A tyrosine on a surface loop stands out in this site on the target, an archaeal 2-polyprenyl-6-hydroxyphenol methylase, where it is joined by other aromatic residues, leucines and an arginine. The binder was a nanobody, numbered sequentially along its chain. All structures and effects on binding described here were computed rather than measured.

Target sequence: MAEKIIDYKKPYYKGFFGQHPTEKLIIENVRQGPVLDVGCGLGRLLFVLKDKFEVEGFDPSKYAIRIAKKKGINVKVSTIKTFNPRRKYKTILMTGVIAHIYNLKKDFKKVISWLDDDGEIILTIPNASSPFIKRHETHIYFPKFFEFRKFIKENNLKIKKCVGAGRLKYLPYLAQHTFYILKKKKD

Starting nanobody: QVQLQESGGGLVQAGGSLRLSCAASGSTNILIFMGWYRQAPGKEREQVAGILSDGTIIYADSVKGRFTISRDNDTVYLQMNSLKPEDTAVYYCAALYQYPNNPGGNDLYWGQGTQVTVSS

A model of the two together, with the target as the first chain:
């Protein structure tokens, strides 16, 4: 299994159906389409974004995709390993996904290969440097703040924006979740 | 209640140095972070440097090797060397307190800001 399958029926994930604090932050920072949502879940972000942009998404959860399809969203059941697009994307969303990927090194490179040269990756990740965060059982990859920034550098990406998601916007080092906008480095 | 007393800003020529200080007072909560931020006109506020109660130090890439943060009790200092015109901004001190009886509870406080202007 390339990615941990989230059971969206469990009580822990009930908050995923309501307004999430980072949702506004993500939507406000999407500037260009086409938009790909990697691990789109129930399709909440794509449902809002489809009014302005061409959108697409995938998630390994058959349950989540069935619900998202009922909302008229262009989504499919897939994993990073099995998704094989014929196009590049101007915006790729990986919000709340990276911590659940078993082979992040390989899979993240695959996601980057789908990014247009001028495109952006917008992602969120739980932050092991925060004294305020509780590690969830689904967190396979749970890096400290500077460990993740090193991972970004190793993948030849530059950080366009880094803020805390939520209350600690201006102190991402201690924020429970960090928000990033990443771009490819120019040679 | 919480007060952040900033000092040390001013006008300096490129290549020069300035030292900022910020003293925090007025809280019985746990002081876990102090740091410096800056905001230039038309730009978003950005972190410059920070120091945690465990001694961890954070610098923005743009200031590494030129700026040094240090802390003495509830006072934080920013030594700014090799200043460039792009360092021109209002610099803000920040302090983060954690509630002793609520580990998820915290308050982030800001100073009034001190202007740093670097002329070419």

In the starting model, the nanobody's framework residues Tyr37, Arg45 and Trp110 surrounded that tyrosine, Tyr170, with Tyr37 hydrogen-bonded to its backbone. CDR2 met the target's helical Tyr173 and Leu174, while CDR1 and CDR3 covered its Phe132, Arg167 and nearby leucines. Each candidate carried nanobody swaps made in the working design, the best so far, and was compared with it.

## Candidate 1

I32V/I58M/N106I changed three contacting residues: Ile32 lay against the target's Phe132, Ile58 against its Tyr173, and Asn106 touched Phe132 while making a backbone hydrogen bond to Arg167. Predicted binding was much weaker. No reliable complex emerged, so the loss could not be traced to a particular contact.

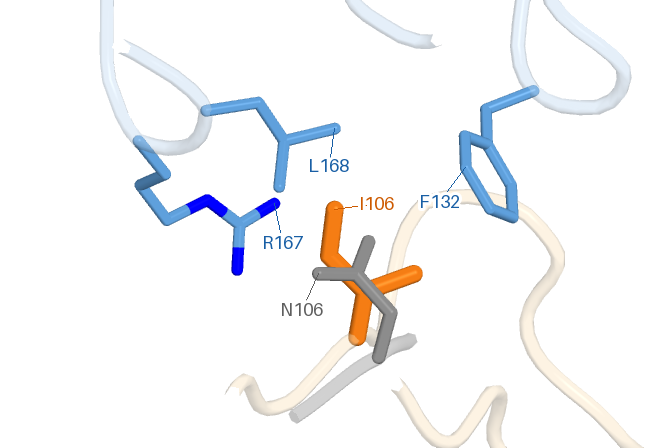
N106I beside Phe132, Arg167 and Leu168, with the old side chain gray, the new one orange and target residues blue. In every panel, a dashed line is a polar contact in that particular model; the text follows the consensus of the predictions, so the two can differ.

## Candidate 2

L52W/G104L enlarged Leu52, which rested on the target's Tyr173 and Leu174, and Gly104, which grazed Phe132. The calculation strongly disfavored the pair and left the binding position uncertain. Tryptophan may have fitted the helix less well than leucine, or CDR3 may have needed glycine's backbone freedom.

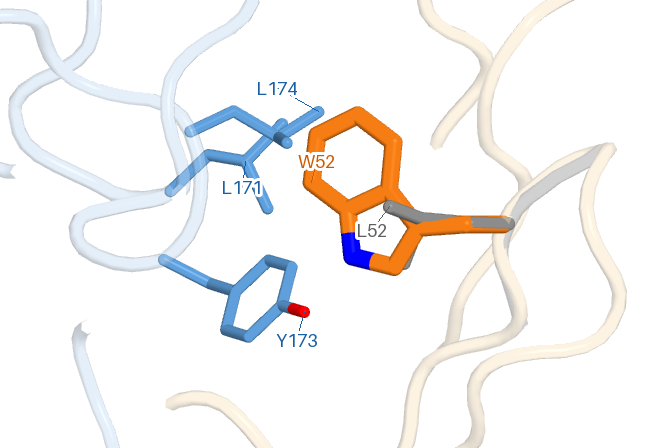
L52W laid onto the earlier pose, near target Leu171, Tyr173 and Leu174.

## Candidate 3

I32F/T56W/D107W put aromatic rings at Ile32, against the target's Phe132; Thr56, against Tyr173; and Asp107, just within reach of Arg167. By the model, this nanobody was far less likely to bind. Its contacts were unresolved, though the added bulk could have crowded the interface.

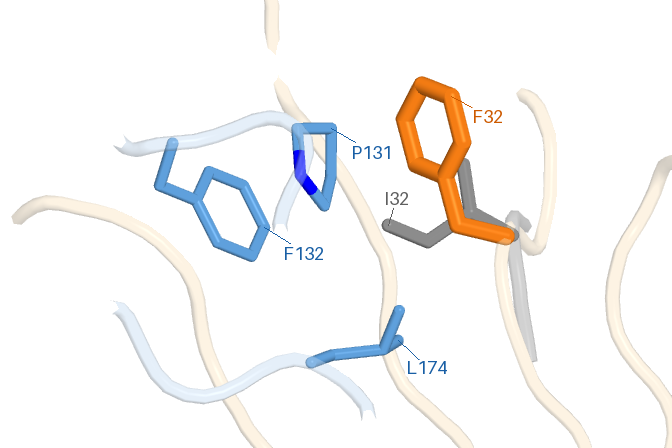
I32F laid onto the earlier pose, near target Pro131, Phe132 and Leu174.

## Candidate 4

F33L/L96Y altered the hydrophobic center, where Phe33 covered the target's Leu171 and Leu174, and Leu96 sat among its Phe132, Leu168 and Leu171. The swaps were predicted to be very harmful, and no dependable arrangement was found. Removing one ring may have left a gap, while the new tyrosine may have forced a hydroxyl into nonpolar surroundings.

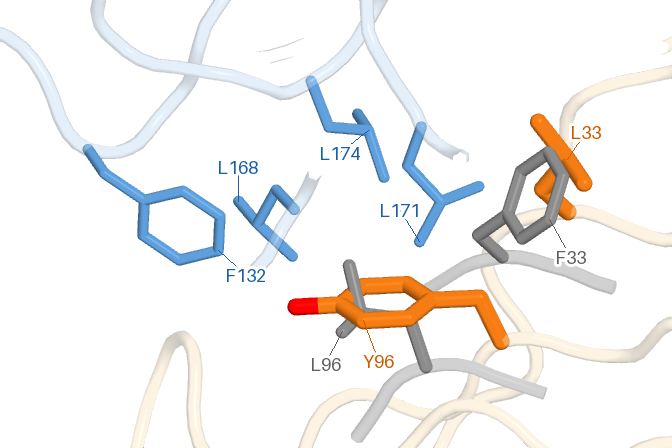
F33L/L96Y with target Phe132, Leu168, Leu171 and Leu174.

## Candidate 5

F33V/G104W shrank Phe33, over the target's Leu171 and Leu174, and added an indole at Gly104, on the fringe of Phe132. Predicted binding fell sharply. The model could not settle the nanobody's position; plausibly valine covered too little of the leucines, or tryptophan distorted CDR3.

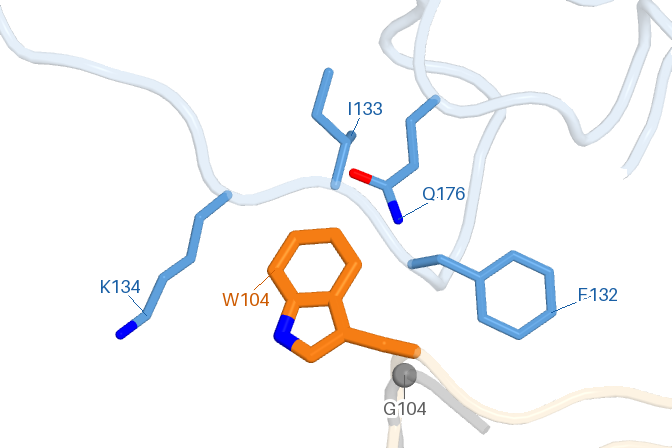
G104W laid onto the earlier pose, near target Phe132, Ile133, Lys134 and Gln176.

## Candidate 6

I32F/N106E/D107S replaced two partners of the target's Phe132, Ile32 and Asn106, along with Asp107, which brushed Arg167. The combination was predicted to be harmless but no better, and was not kept. Phe32 reached Pro131 as well as Phe132, Glu106 retained Phe132 but lost the backbone bond to Arg167, and Ser107 skimmed Leu168. The nanobody's Leu108 also gained contact with Tyr170. Extra packing may have offset the lost bond, and phenylalanine at 32 appeared tolerable in this setting.

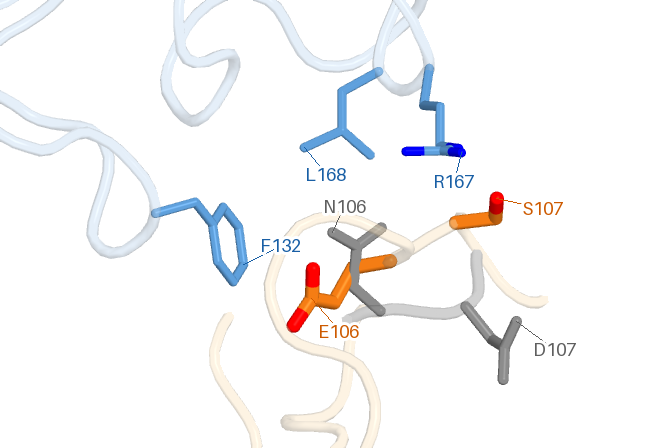
N106E/D107S with target Phe132, Arg167 and Leu168.

## Candidate 7

F33I/I58Y removed the ring lying on the target's Leu171 and Leu174 and introduced one where Ile58 met Tyr173. This candidate was heavily disfavored by the calculation and yielded no trustworthy complex. As with leucine and valine, isoleucine may have lacked the breadth needed at 33, although its effect was not isolated.

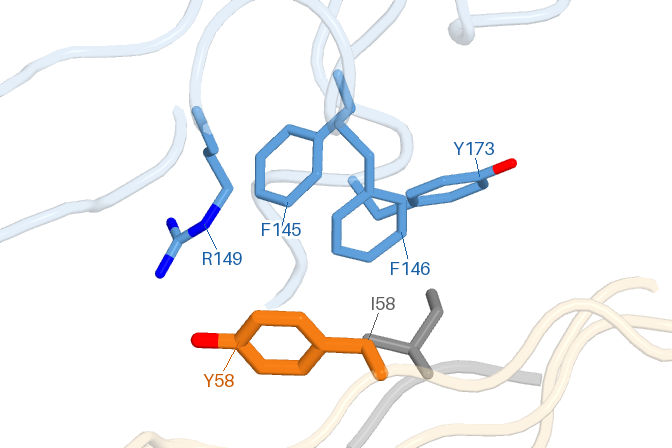
I58Y with target Phe145, Phe146, Arg149 and Tyr173.

## Candidate 8

L52G/P103G/D107N stripped away the Leu52 side chain from the target's Tyr173 and Leu174, and changed Pro103 and Asp107, marginal neighbors of Phe132 and Arg167 respectively. Binding became much less likely by the model, with no clear docking position. Lost hydrophobic surface and two more flexible loops were possible causes.

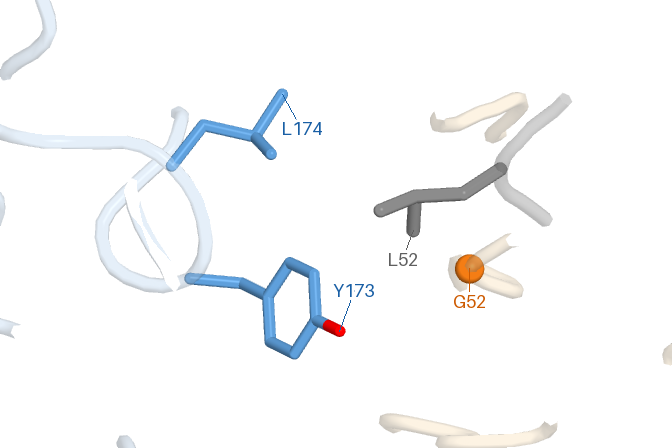
L52G with target Tyr173 and Leu174.

## Candidate 9

N29S/I58Y/N106Y changed Asn29, which had no consistent target partner; Ile58, on the target's Tyr173; and Asn106, at Phe132 and Arg167. Predicted binding was weaker, though the drop was smaller than the earlier ones. The complex was too uncertain for contacts to explain why.

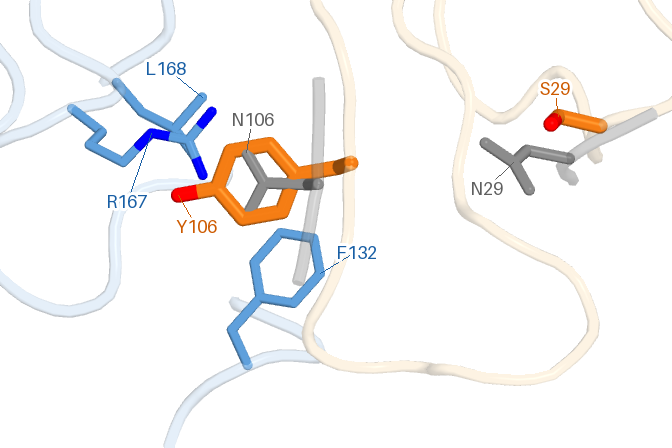
N29S/N106Y with target Phe132, Arg167 and Leu168.

## Candidate 10

L52E/I58W replaced two CDR2 residues touching the target's Tyr173, with Leu52 also reaching Leu174. The pair was predicted to be severely harmful, and the starting sequence remained the working design. No secure placement resulted. Burying a carboxylate is costly, and glutamate, like tryptophan and glycine, may have failed to reproduce leucine's nonpolar fit.

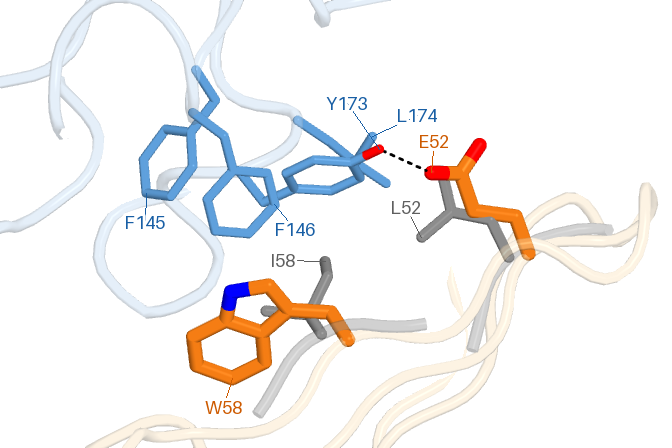
L52E/I58W with target Phe145, Phe146, Tyr173 and Leu174.

## Candidate 11

F33W/N106P widened the ring over the target's Leu171 and Leu174 and put proline where Asn106 touched Phe132 and bonded to Arg167. The calculation favored this candidate, which became the working design.

Trp33 kept both leucine contacts, and Pro106 stayed against Phe132. The backbone hydrogen bond to Arg167 now came from Gly104, and Asp107 formed a salt bridge with the same arginine. The nanobody's Leu108 reached Leu171, while its Gln98 largely withdrew from Phe132. Proline restricts the backbone and may have held CDR3 in a suitable shape, but the two swaps were not tested separately.

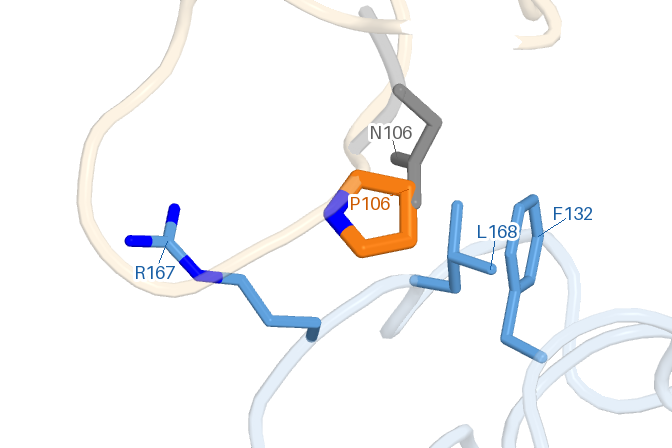
N106P with target Phe132, Arg167 and Leu168.

## Candidate 12

Q98F/P106W placed two aromatics near the target's Phe132, which Gln98 grazed and Pro106 leaned on. Predicted binding was far weaker, and the partners had no well-defined arrangement. The rings may have competed for space, or the loop may have lost its shape without proline.

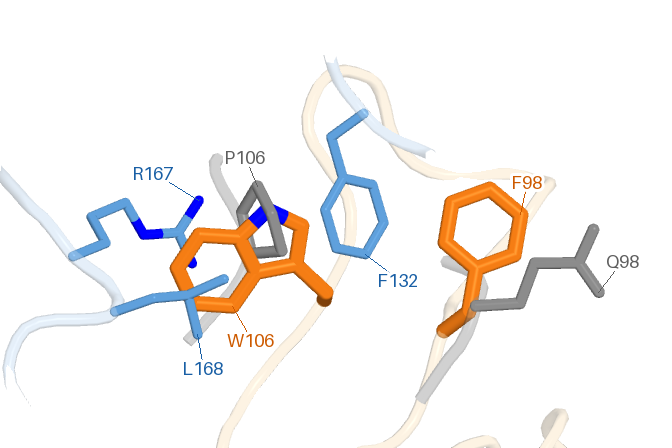
Q98F/P106W with target Phe132, Arg167 and Leu168.

## Candidate 13

W33Y/P106W/D107Q changed Trp33, on the target's Leu171 and Leu174; Pro106, on Phe132; and Asp107, paired with Arg167. By the model, the result was much less likely to bind. New contacts could not be assigned. Glutamine cannot form a salt bridge, but bulk at 106 or a hydroxyl beside the leucines could equally have been responsible.

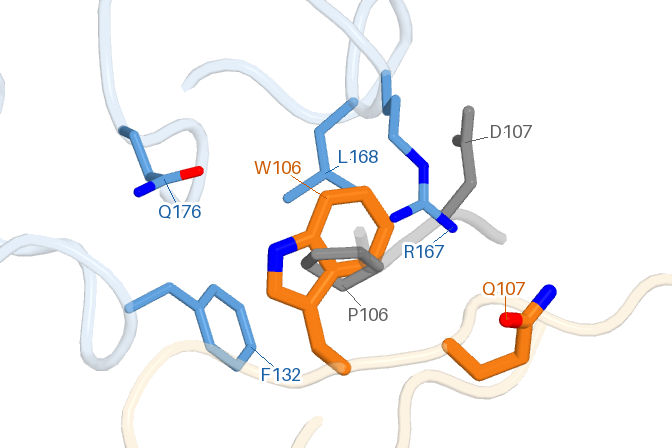
P106W/D107Q with target Phe132, Arg167, Leu168 and Gln176.

## Candidate 14

W33F/Q98R/N101G restored phenylalanine over the target's Leu171 and Leu174, and replaced Gln98, at the edge of Phe132, and Asn101, which lacked a stable contact. The set was predicted to be helpful and was carried forward, together with Pro106.

Phe33 touched only Leu171, Arg98 remained marginal, and Gly101 had no steady partner. The nanobody's Leu108 gained Tyr170, while its Ile58 left Tyr173. These contacts did not clearly explain the gain, which may have reflected an adjustment of CDR3. Tryptophan at 33 was evidently dispensable.

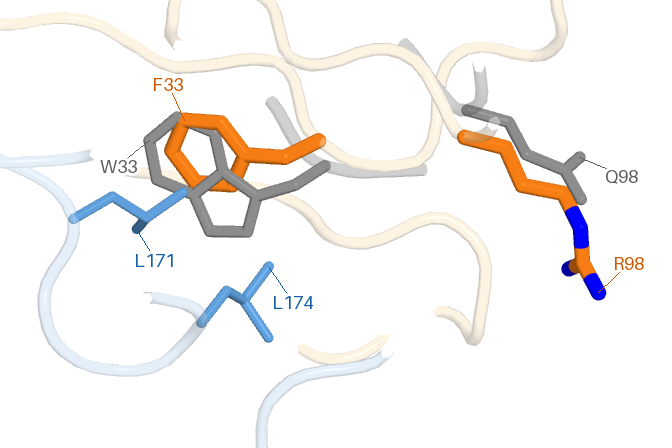
W33F/Q98R with target Leu171 and Leu174.

## Candidate 15

Y99R/N102S/P106Y changed Tyr99 and Asn102, neither in lasting contact with the target, and Pro106, against its Phe132. The calculation strongly disfavored the set, and the working design stood.

Tyr106 touched Phe132, Arg167 and Leu168 and made a backbone bond to Arg167, while Phe33 regained Leu174 and Ile58 regained Tyr173. However, Leu96 lost Leu168, and the hydrogen bonds from Gly104 to Arg167 and from Asp107 to the Leu168 backbone disappeared. The new Arg99 also lay close to the target's Arg167. Charge repulsion and the broken bonds probably outweighed the added packing.

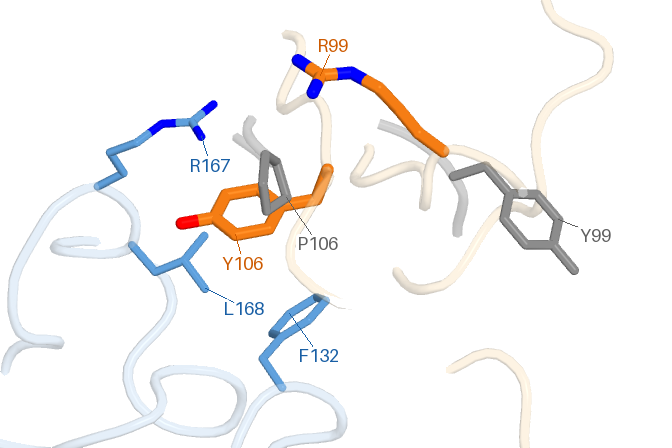
Y99R/P106Y near target Phe132, Arg167 and Leu168, with the old binder laid onto the new pose.

## What the predictions favored

The best design was candidate 14, differing from the start by Q98R/N101G/N106P. Its predicted binding was much stronger than the starting nanobody's, and its interface was modelled with moderate confidence.

Final nanobody: QVQLQESGGGLVQAGGSLRLSCAASGSTNILIFMGWYRQAPGKEREQVAGILSDGTIIYADSVKGRFTISRDNDTVYLQMNSLKPEDTAVYYCAALYRYPGNPGGPDLYWGQGTQVTVSS

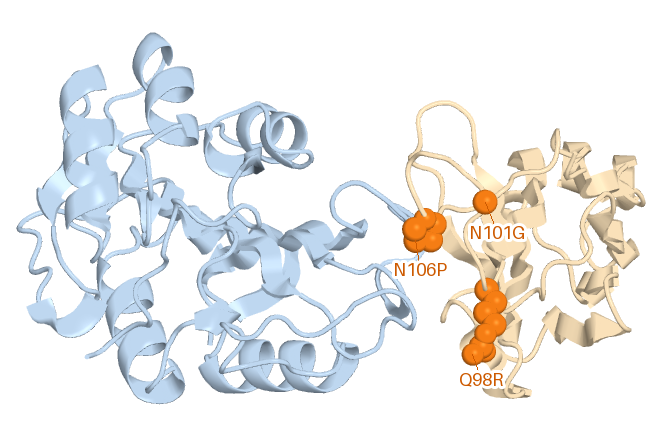
The whole final complex, with the target pale blue, the binder pale orange and side chains differing from the start as orange spheres.

The predictions favored a closely fitted, mostly hydrophobic surface. The nanobody's Tyr37, Arg45 and Trp110, never varied, held the target's Tyr170, assisted by Leu108. Phenylalanine or tryptophan at 33 and leucines at 96 and 108 covered the target's leucines, Leu52 met its helix, and Ile32, Leu96 and a compact Pro106 lay against its Phe132. Polar anchoring came from Gly104 and Asp107, at the target's Arg167 and the Leu168 backbone.

Disfavored candidates carried aliphatic residues or tyrosine at 33, replacements of Leu52, Ile58, Leu96 or Gly104, isoleucine or large aromatics at 106, or a positive charge beside the target's Arg167. Because swaps always came in groups, these are patterns to avoid rather than verdicts on single residues. Overall, the calculations favored preserving the hydrophobic center and the CDR3 hydrogen bonding over adding bulk.